# Mutational analysis of a nanobody against a DUF3244 domain-containing protein

The target was a DUF3244 domain-containing protein from Bacteroidaceae.

Target sequence: MKKIFLLFMGLVLFSDYAFADKNIELKTNESPVSVSQNQIPINATQSSTAIDILFLKGAVYKVIVTGAEGIVYQNEITVKTFDTVIIDISQYKSGNYNIYFYDKEGNEITGDFVL

Starting nanobody, numbered sequentially along the chain: DVQLVESGGGLVQAGGSLRLSCAASGFTFSNDPMYWGRQAPGKGREWVSGITPKGSLTAYASSVKGRFTISRDNAKNTLYLQMNNLKPEDTALYYCVKKASIKIGGATITTGFDYWGQGTQVTVSS

Modelled complex:
């Protein structure tokens, strides 16, 4: 079976993938099992230039991003329902990164991404 | 000046569909997250949905999740809300909303004022 060289002619499809954001899977220290939606009140995606973060409810978070050389971003932010934070990663070096959200109660939400 | 002009509201039977539009001007639309809010008769304003500047993330109030879809066309400076399986409790004045944002510490954060349009009326008959 020849591979569908629509994928080769699908440079348009690769262009679409080159612009598509990647989901950042977030987790807590506890392992929630849910038959419905995820109980984590934060969604995040990565593009080539940014981490887009959408907060589903109000809270105060300390947000930390770490790379190979340590902390590359740190801020404490107060967010309301549906607030957005967009971290500029356009100058970050290639490598593995972790992102952390700490609330006032000390709960930790974590994710990772690769540049 | 920030201007947000909603359209596409109307009267619809329960179970029906409507598509709302919001024409935005006076700011760089593609740099900002955008939102839909609504206000039912005799009630306060509530958030309905939000979308990130590139459209990569969306969020919905639990009452509309699975029925409503937010989207944006950054080339046309237009925000959309596709509303399916409408219920009488969706009857409200629907608003396009922009939050102010600031750039701080290597990030852009929504903060400050909300700018609300004039709204478009959606009425769902039983």
């Amino acid at each position: 079976m020849k591979k569908i060289f629509l994928l080769f002619m699908g440079l348009v499809l690769f262009s679409d993938y080159a612009f598509a954001d990647k989901n950042i899977e977030l987790k807590t220290n506890e392992s929630p099992v849910s038959v419905s939606q995820n109980q984590i009140p934060i969604n995040a995606t990565q593009s080539s230039t940014a981490i887009d973060i959408l907060f589903l409810k109000g809270a105060v978070y300390k947000v930390i991003v770490t790379g190979a050389e340590g902390i590359v971003y740190q801020n404490e932010i107060t967010v309301k329902t549906f607030d957005t934070v967009i971290i500029d990663i356009s100058q970050y070096k290639s490598g593995n990164y972790n992102i952390y959200f700490y609330d006032k109660e000390g709960n930790e939400i974590t994710g990772d991404f690769v540049l | 000046d920030v201007q947000l002009v909603e359209s596409g509201g109307g009267l619809v039977q329960a179970g029906g569909s409507l598509r709302l539009s919001c024409a935005a001007s006076g700011f760089t639309f593609s740099n900002d997250p955008m939102y839909w809010g609504r206000q039912a008769p005799g009630k306060g304003r509530e958030w309905v949905s939000g979308i990130t500047p590139k459209g990569s993330l969306t969020a919905y109030a639990s009452s509309v999740k699975g029925r409503f879809t937010i989207s944006r066309d950054n080339a046309k400076n237009t925000l959309y809300l596709q509303m399916n399986n409408l219920k009488p409790e969706d009857t409200a004045l629907y608003y396009c909303v922009k939050k102010a944002s600031i750039k701080i510490g290597g990030a852009t954060i929504t903060t400050g004022f909300d700018y609300w349009g004039q709204g478009t009326q959606v009425t769902v008959s039983s």

All structures and binding outcomes described here are computed predictions, and none was tested by experiment.

## The CDR3 flank and the CDR2 loop

The first design carried G112D in CDR3, and predicted binding to the target was enhanced by it. The glycine had made no stable contact, whereas the aspartate lay against target K80 and formed a salt bridge with it. An idle position had thus acquired a charge complementary to a nearby loop, which probably accounted for the gain. This design became the parent, the best so far and the basis for further mutation.

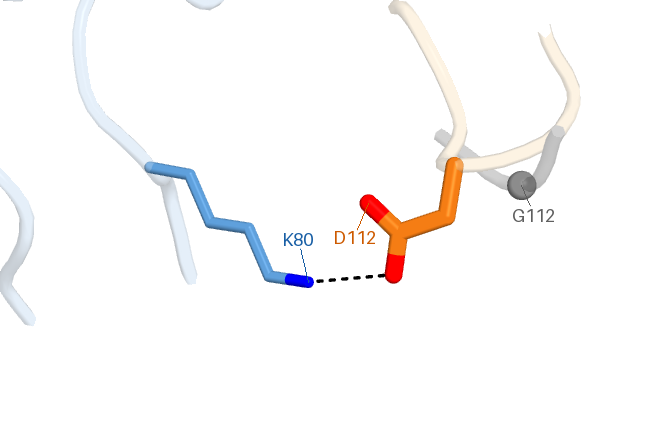
G112D beside target K80, with the old side chain in gray, the new one in orange and target residues in blue. Dashes in these pictures mark polar contacts in a single prediction; the text counts only contacts that most of the models share.

With P53D in CDR2, the predicted affinity for the target fell. The proline had rested on target I86. The aspartate gave up that nonpolar contact and brought a negative charge close to target D52, while binder Y35 lost its hydrogen bond to target T84. Charge repulsion and lost packing were the likely costs, and the parent was retained.

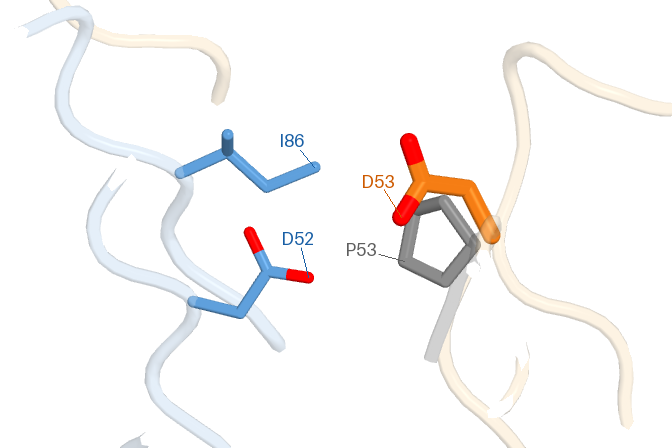
P53D with target D52 and I86.

## The CDR3 pairing with the target strand

As a result of G50N/G106P/A107V, much predicted affinity was lost. In CDR2, N50 packed against target F82 and hydrogen-bonded to its backbone, where glycine had only grazed it. In CDR3, P106 kept the backbone hydrogen bond to target D88 and added contact with Y73, and V107 covered target Y73 and I87 as alanine had. Elsewhere, however, binder K99 lost its salt bridge to target D83, and binder Y35 its bond to T84. The bulkier residues may have disturbed their neighbors, but no single mutation could be blamed.

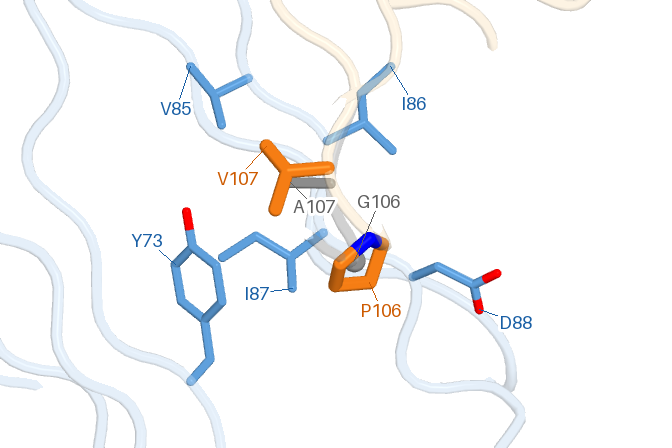
A107V and G106P with target Y73 and the V85 to D88 segment.

T108L was examined next, also in CDR3, and modelled binding was diminished by it. The leucine preserved the backbone hydrogen bond to target I86 and added packing against that residue, so the contacts did not explain the decline. One possibility is that threonine, being branched at the β-carbon, better supported the extended shape needed to pair with a target strand.

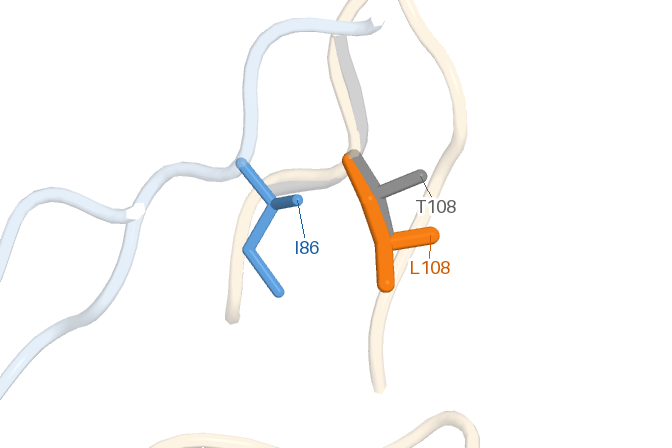
T108L beside target I86.

With A107N/T111V/D112G, predicted affinity fell steeply, and the binder could no longer be placed reliably on the target. In the parent, A107 had packed against target Y73 and I87, T111 had made no lasting contact, and D112 had paired with target K80. Putting a polar amide at a largely nonpolar contact and removing the salt bridge could both have contributed. The parent still differed from the start only by G112D.

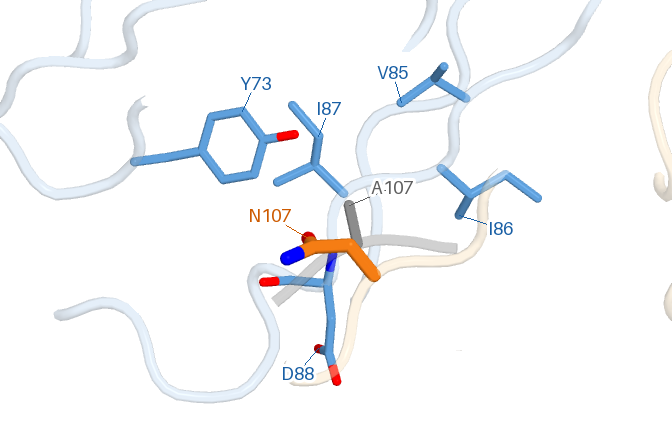
A107N with target Y73 and the V85 to D88 segment.

## CDR2 and the acidic patch

As a result of K54R in CDR2, predicted affinity was gained. The lysine had touched and hydrogen-bonded to target S47, whereas the arginine formed salt bridges with target D21 and D52. Its broad guanidinium group can engage more than one carboxylate, which plausibly suited this acidic patch. Binder S56 also gained a hydrogen bond to target D52, and binder L57 reached target I53. The design advanced despite losing the packing of S56 on target T45 and the bond from binder Y35 to T84, and G112D/K54R became the parent.

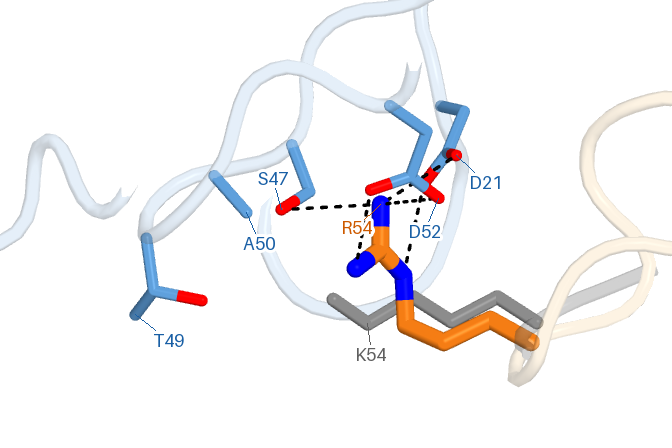
K54R with target D21, S47, T49, A50 and D52.

The following design combined S56N/T58K/T110S, and predicted binding was greatly diminished. In CDR2, S56 had hydrogen-bonded to target T45 and D52; the asparagine kept T45 but exchanged D52 for D21. Position 58 only brushed target L54 with either side chain. In CDR3, S110 retained the bonds to the backbone of target T84 but lacked the threonine's hydrogen bond to D83. Binder L57 also lost contact with target I53. The two lost bonds to aspartates were plausible causes, although their effects were not separated.

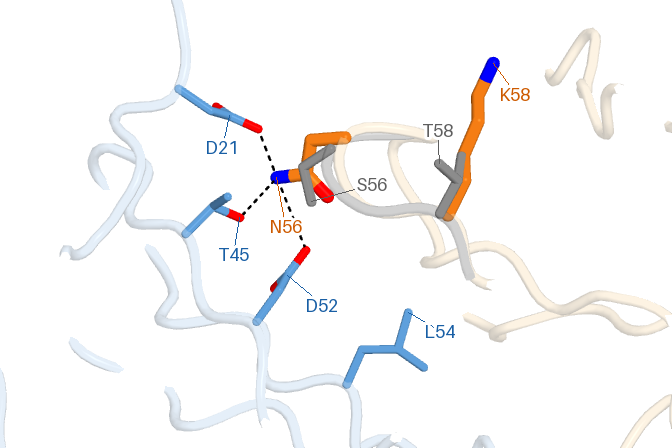
S56N and T58K with target D21, T45, D52 and L54.

With L57F, computed affinity fell sharply. This CDR2 leucine had lain across target N43, A44, T45, D52, I53 and L54, and the phenylalanine no longer touched D52 or I53. Binder S56 lost its hydrogen bond to target D52, and binder A59 its contact with target L54. New packing of binder T52 on target L54 and of binder S56 on T45 did not compensate. The large, flat ring appeared to fit this surface poorly and to unsettle the surrounding loop.

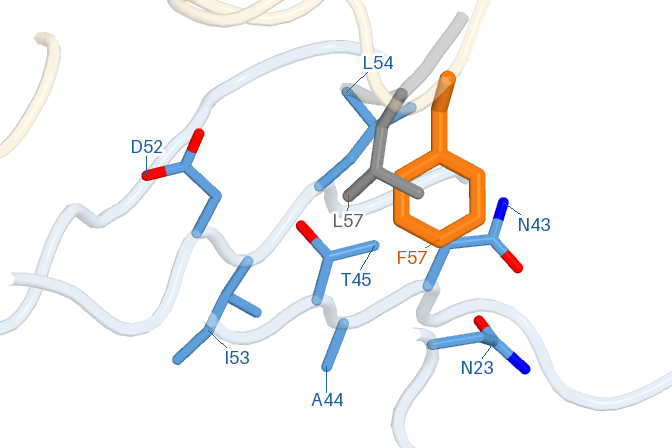
L57F with target N23, N43 to T45 and D52 to L54.

As a result of G50L/R54G/L57K, all in CDR2, a large amount of predicted affinity was lost, and no dependable pose emerged. The mutations added bulk where glycine had just reached target F82, removed the arginine that bridged target D21 and D52, and put a charge in place of the broadly packed leucine. Any of these could have been harmful. The parent remained G112D/K54R.

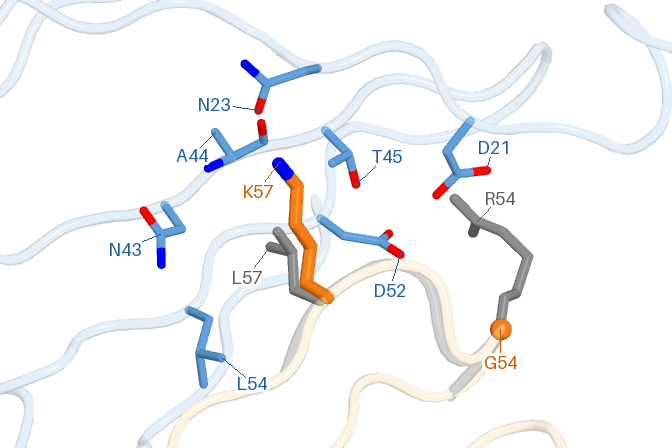
L57K and R54G, laid onto the parent's pose, with target D21, N23, N43 to T45, D52 and L54.

## The two loops across the target's strands

The combination S56G/I109Y/F113P was then examined, and predicted binding was enhanced. In CDR3, I109 had touched only target V85. The tyrosine packed on both V85 and I77 and hydrogen-bonded to target Y73 and N75, a good chemical match for a surface that mixes nonpolar and polar groups. Position 113 made no persistent contact before or after. In CDR2, G56 gave up the serine's hydrogen bonds and only skimmed target D21 and T45.

Elsewhere, binder Y35 recovered its bond to T84 and binder T52 packed on target D52. Binder L57 lost contact with target I53, and D112 stopped packing on target K80 but kept the salt bridge. The contacts pointed to Y109, though its contribution was not isolated. All three mutations were carried into the new parent.

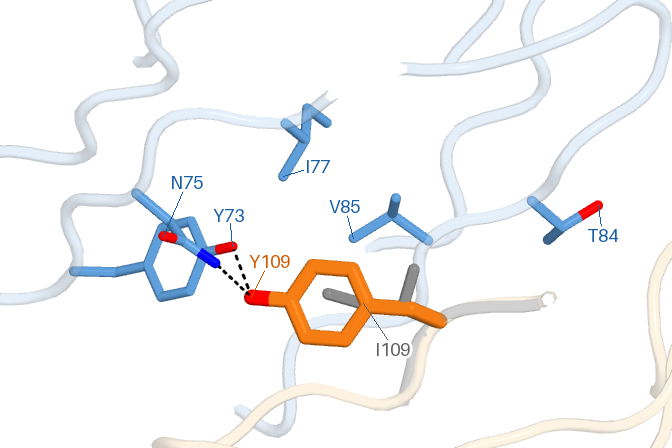
I109Y with target Y73, N75, I77, T84 and V85.

With the reversion G56S, predicted affinity stayed about where it was. Serine restored the hydrogen bonds to target T45 and D52. Binder L57 gained contact with target D52 as binder T52 lost it, and binder K99 bonded to the backbone of target T81. These additions brought no net benefit, which suggested that the preceding gain came from I109Y, F113P or both. Glycine was kept.

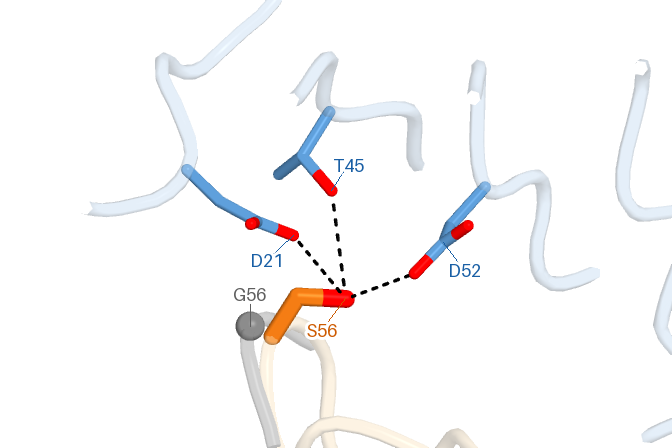
G56S with target D21, T45 and D52.

As a result of Y35E/G106L/Y109D, predicted affinity was lost to a large degree, and the binder shifted on the target. In CDR1, Y35 had packed on target F82 and hydrogen-bonded to its backbone and to T84, whereas the glutamate scarcely reached F82. Neither L106 nor D109 held a stable contact, so the backbone bond to target D88 and all the interactions of Y109 disappeared. Binder K99 also parted from target D83, and binder A107 from Y73 and I87. In the new pose, binder I102 met target V85 and I86, and binder I104 met Y73. Exchanging two aromatic residues for acids, against a site already bearing several aspartates, was the likeliest cause.

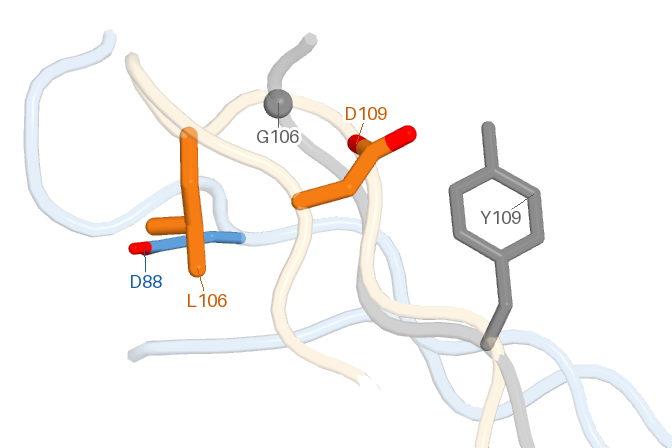
Y109D and G106L near target D88, with the parent laid onto the new pose.

## Positions 57 and 54 of CDR2

L57P was examined alone, and modelled binding was essentially unaffected. Proline kept the leucine's contacts with target N43 and A44, lost T45 and L54, and gained D52. Binder T52 formed a hydrogen bond to target D52 and the backbone of binder T58 formed one to N43, while binder R54 lost its salt bridge to D21. Gains and losses apparently balanced, so a compact aliphatic ring was tolerated where phenylalanine had not been. Leucine was retained.

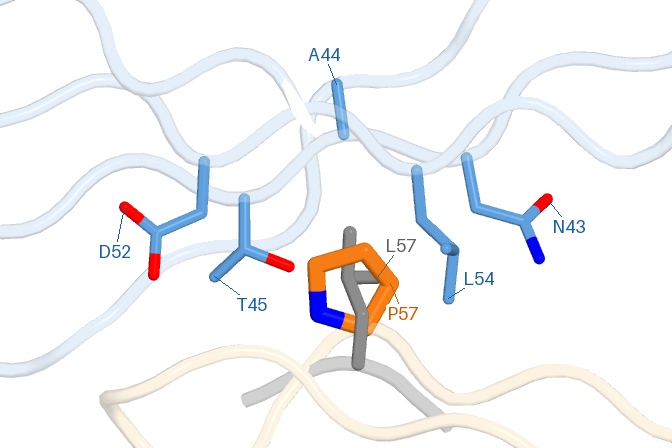
L57P with target N43, A44, T45, D52 and L54.

With R54K, predicted affinity remained much the same. In this parent, the arginine packed on target F19 and S47, hydrogen-bonded to the F19 backbone and formed a salt bridge with D21. The lysine instead hydrogen-bonded to target S47 and T49. The earlier advantage of arginine therefore seemed to depend on context, perhaps because it now bridged only one of the two aspartates. R54 stayed in the parent.

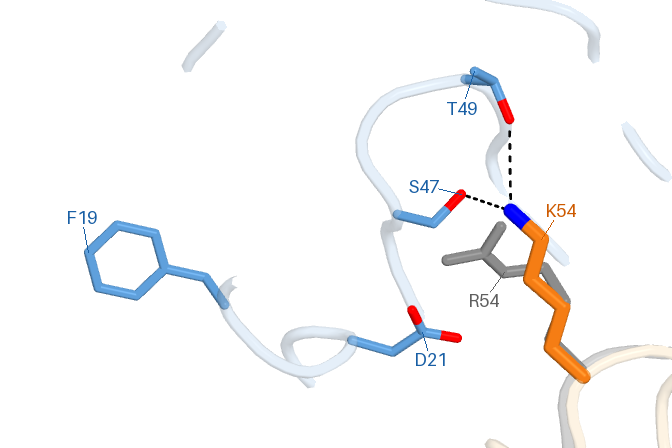
R54K with target F19, D21, S47 and T49.

## Positions 106 to 108 of CDR3 and the CDR2 turn

As a result of G106L alone, predicted affinity was neither gained nor lost, and the parent was unchanged. Leucine made the same backbone hydrogen bond to target D88 as glycine and added nothing else. This supported the inference that Y35E/G106L/Y109D had suffered mainly from its two tyrosine replacements.

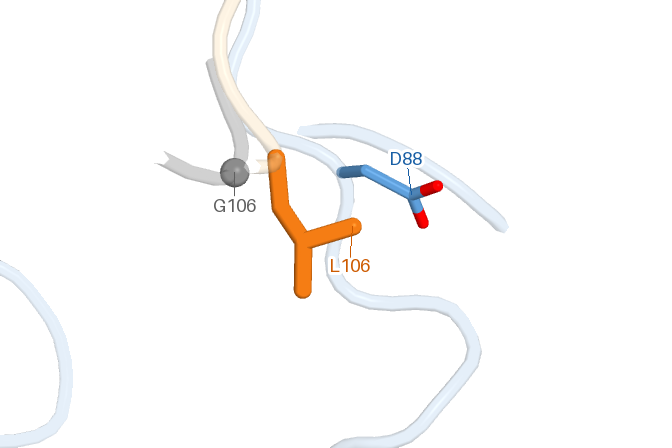
G106L beside target D88.

The next design carried R54N/G56E/T108L, and predicted binding was severely diminished, with no trustworthy pose to inspect. The mutations removed the positive charge that paired with target D21 and placed an acid where glycine had lain close to D21 and T45, which probably made CDR2 a poor match for the acidic patch. T108L, at the backbone pairing with target I86, had already been unfavorable on its own and may have added to the loss.

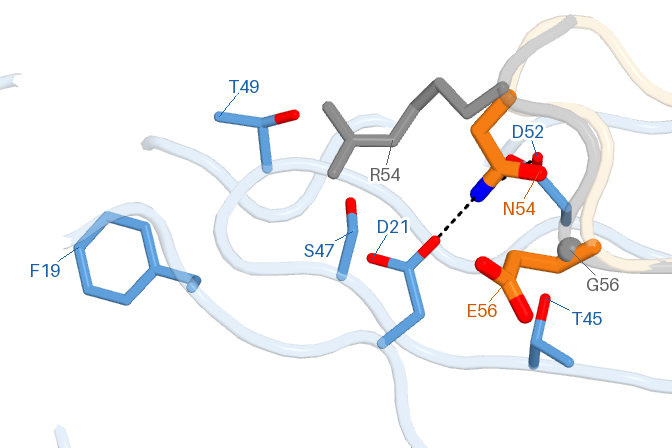
R54N and G56E with target F19, D21, T45, S47, T49 and D52.

With G106D, computed affinity held roughly level. The backbone hydrogen bond to target D88 persisted even though both residues were now acidic. As with leucine, the side chain seemed to take little part in the interface, and glycine was again kept.

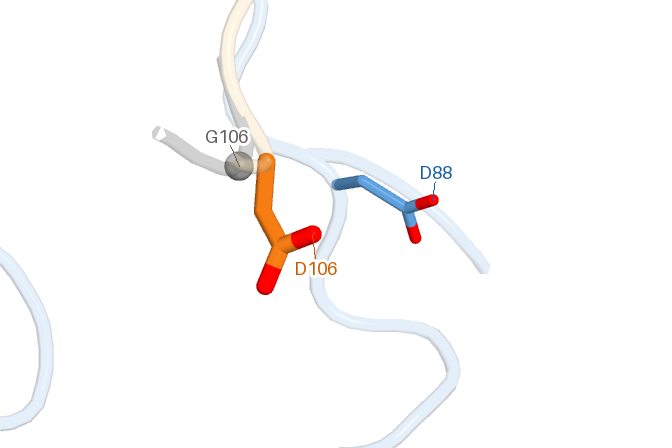
G106D beside target D88.

As a result of A107T, predicted affinity was lost. Alanine had packed against target Y73 and I87, whereas threonine replaced that packing with a hydrogen bond to Y73. Binder Y109 in turn lost its own bond to Y73 and its contact with target V85. The larger, polar side chain appeared to compete with the tyrosine, and the mutation was not kept.

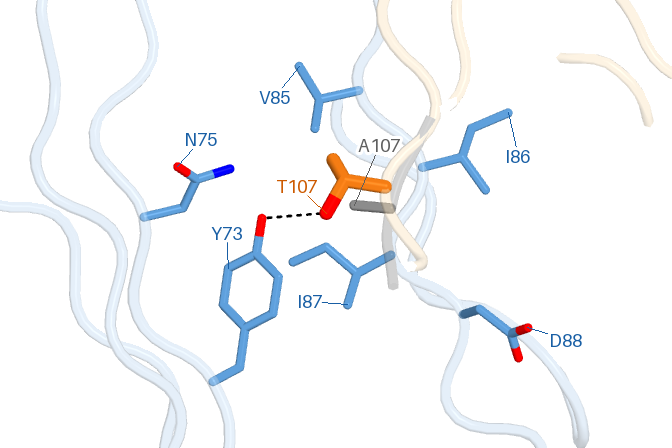
A107T with target Y73, N75 and the V85 to D88 segment.

## Requirements of the interface

The best design overall was K54R/S56G/I109Y/G112D/F113P. Its predicted binding was far better than that of the starting nanobody, and its interface was modelled with confidence.

Final sequence: DVQLVESGGGLVQAGGSLRLSCAASGFTFSNDPMYWGRQAPGKGREWVSGITPRGGLTAYASSVKGRFTISRDNAKNTLYLQMNNLKPEDTALYYCVKKASIKIGGATYTTDPDYWGQGTQVTVSS

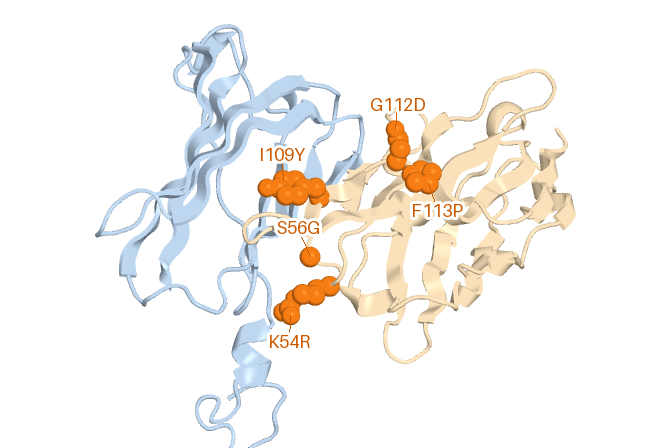
The whole final complex, with the target in pale blue, the binder in pale orange and side chains that differ from the start as orange spheres.

The predictions favored an extended CDR3 in which binder residues 110, 108 and 106 paired through their backbones with target T84, I86 and D88. Position 106 accepted glycine, leucine or aspartate, but alanine was preferred at 107 and threonine at 108. The best design also had a tyrosine at 109, spanning target Y73, N75, I77 and V85, and a threonine at 110 bonded to target D83. Binder Y35, W47 and A59 gathered around target F82, although their individual contributions were not tested.

Charge was favored where it complemented the target: an acid at binder position 112 for target K80, the retained K99 for target D83, and arginine or lysine at binder position 54 near the acidic patch of target D21 and D52. The rest of CDR2 did best with modest side chains, namely proline at 53, glycine or serine at 56, and leucine or proline at 57.

The predictions argued against an acid at binder position 53, a bulky aromatic ring at 57, threonine at 107 and leucine at 108. Combinations that removed the positive charge at 54 or turned the tyrosines at 35 and 109 into acids also fared poorly. An added contact was no guarantee of better predicted binding, particularly when neighboring residues lost theirs.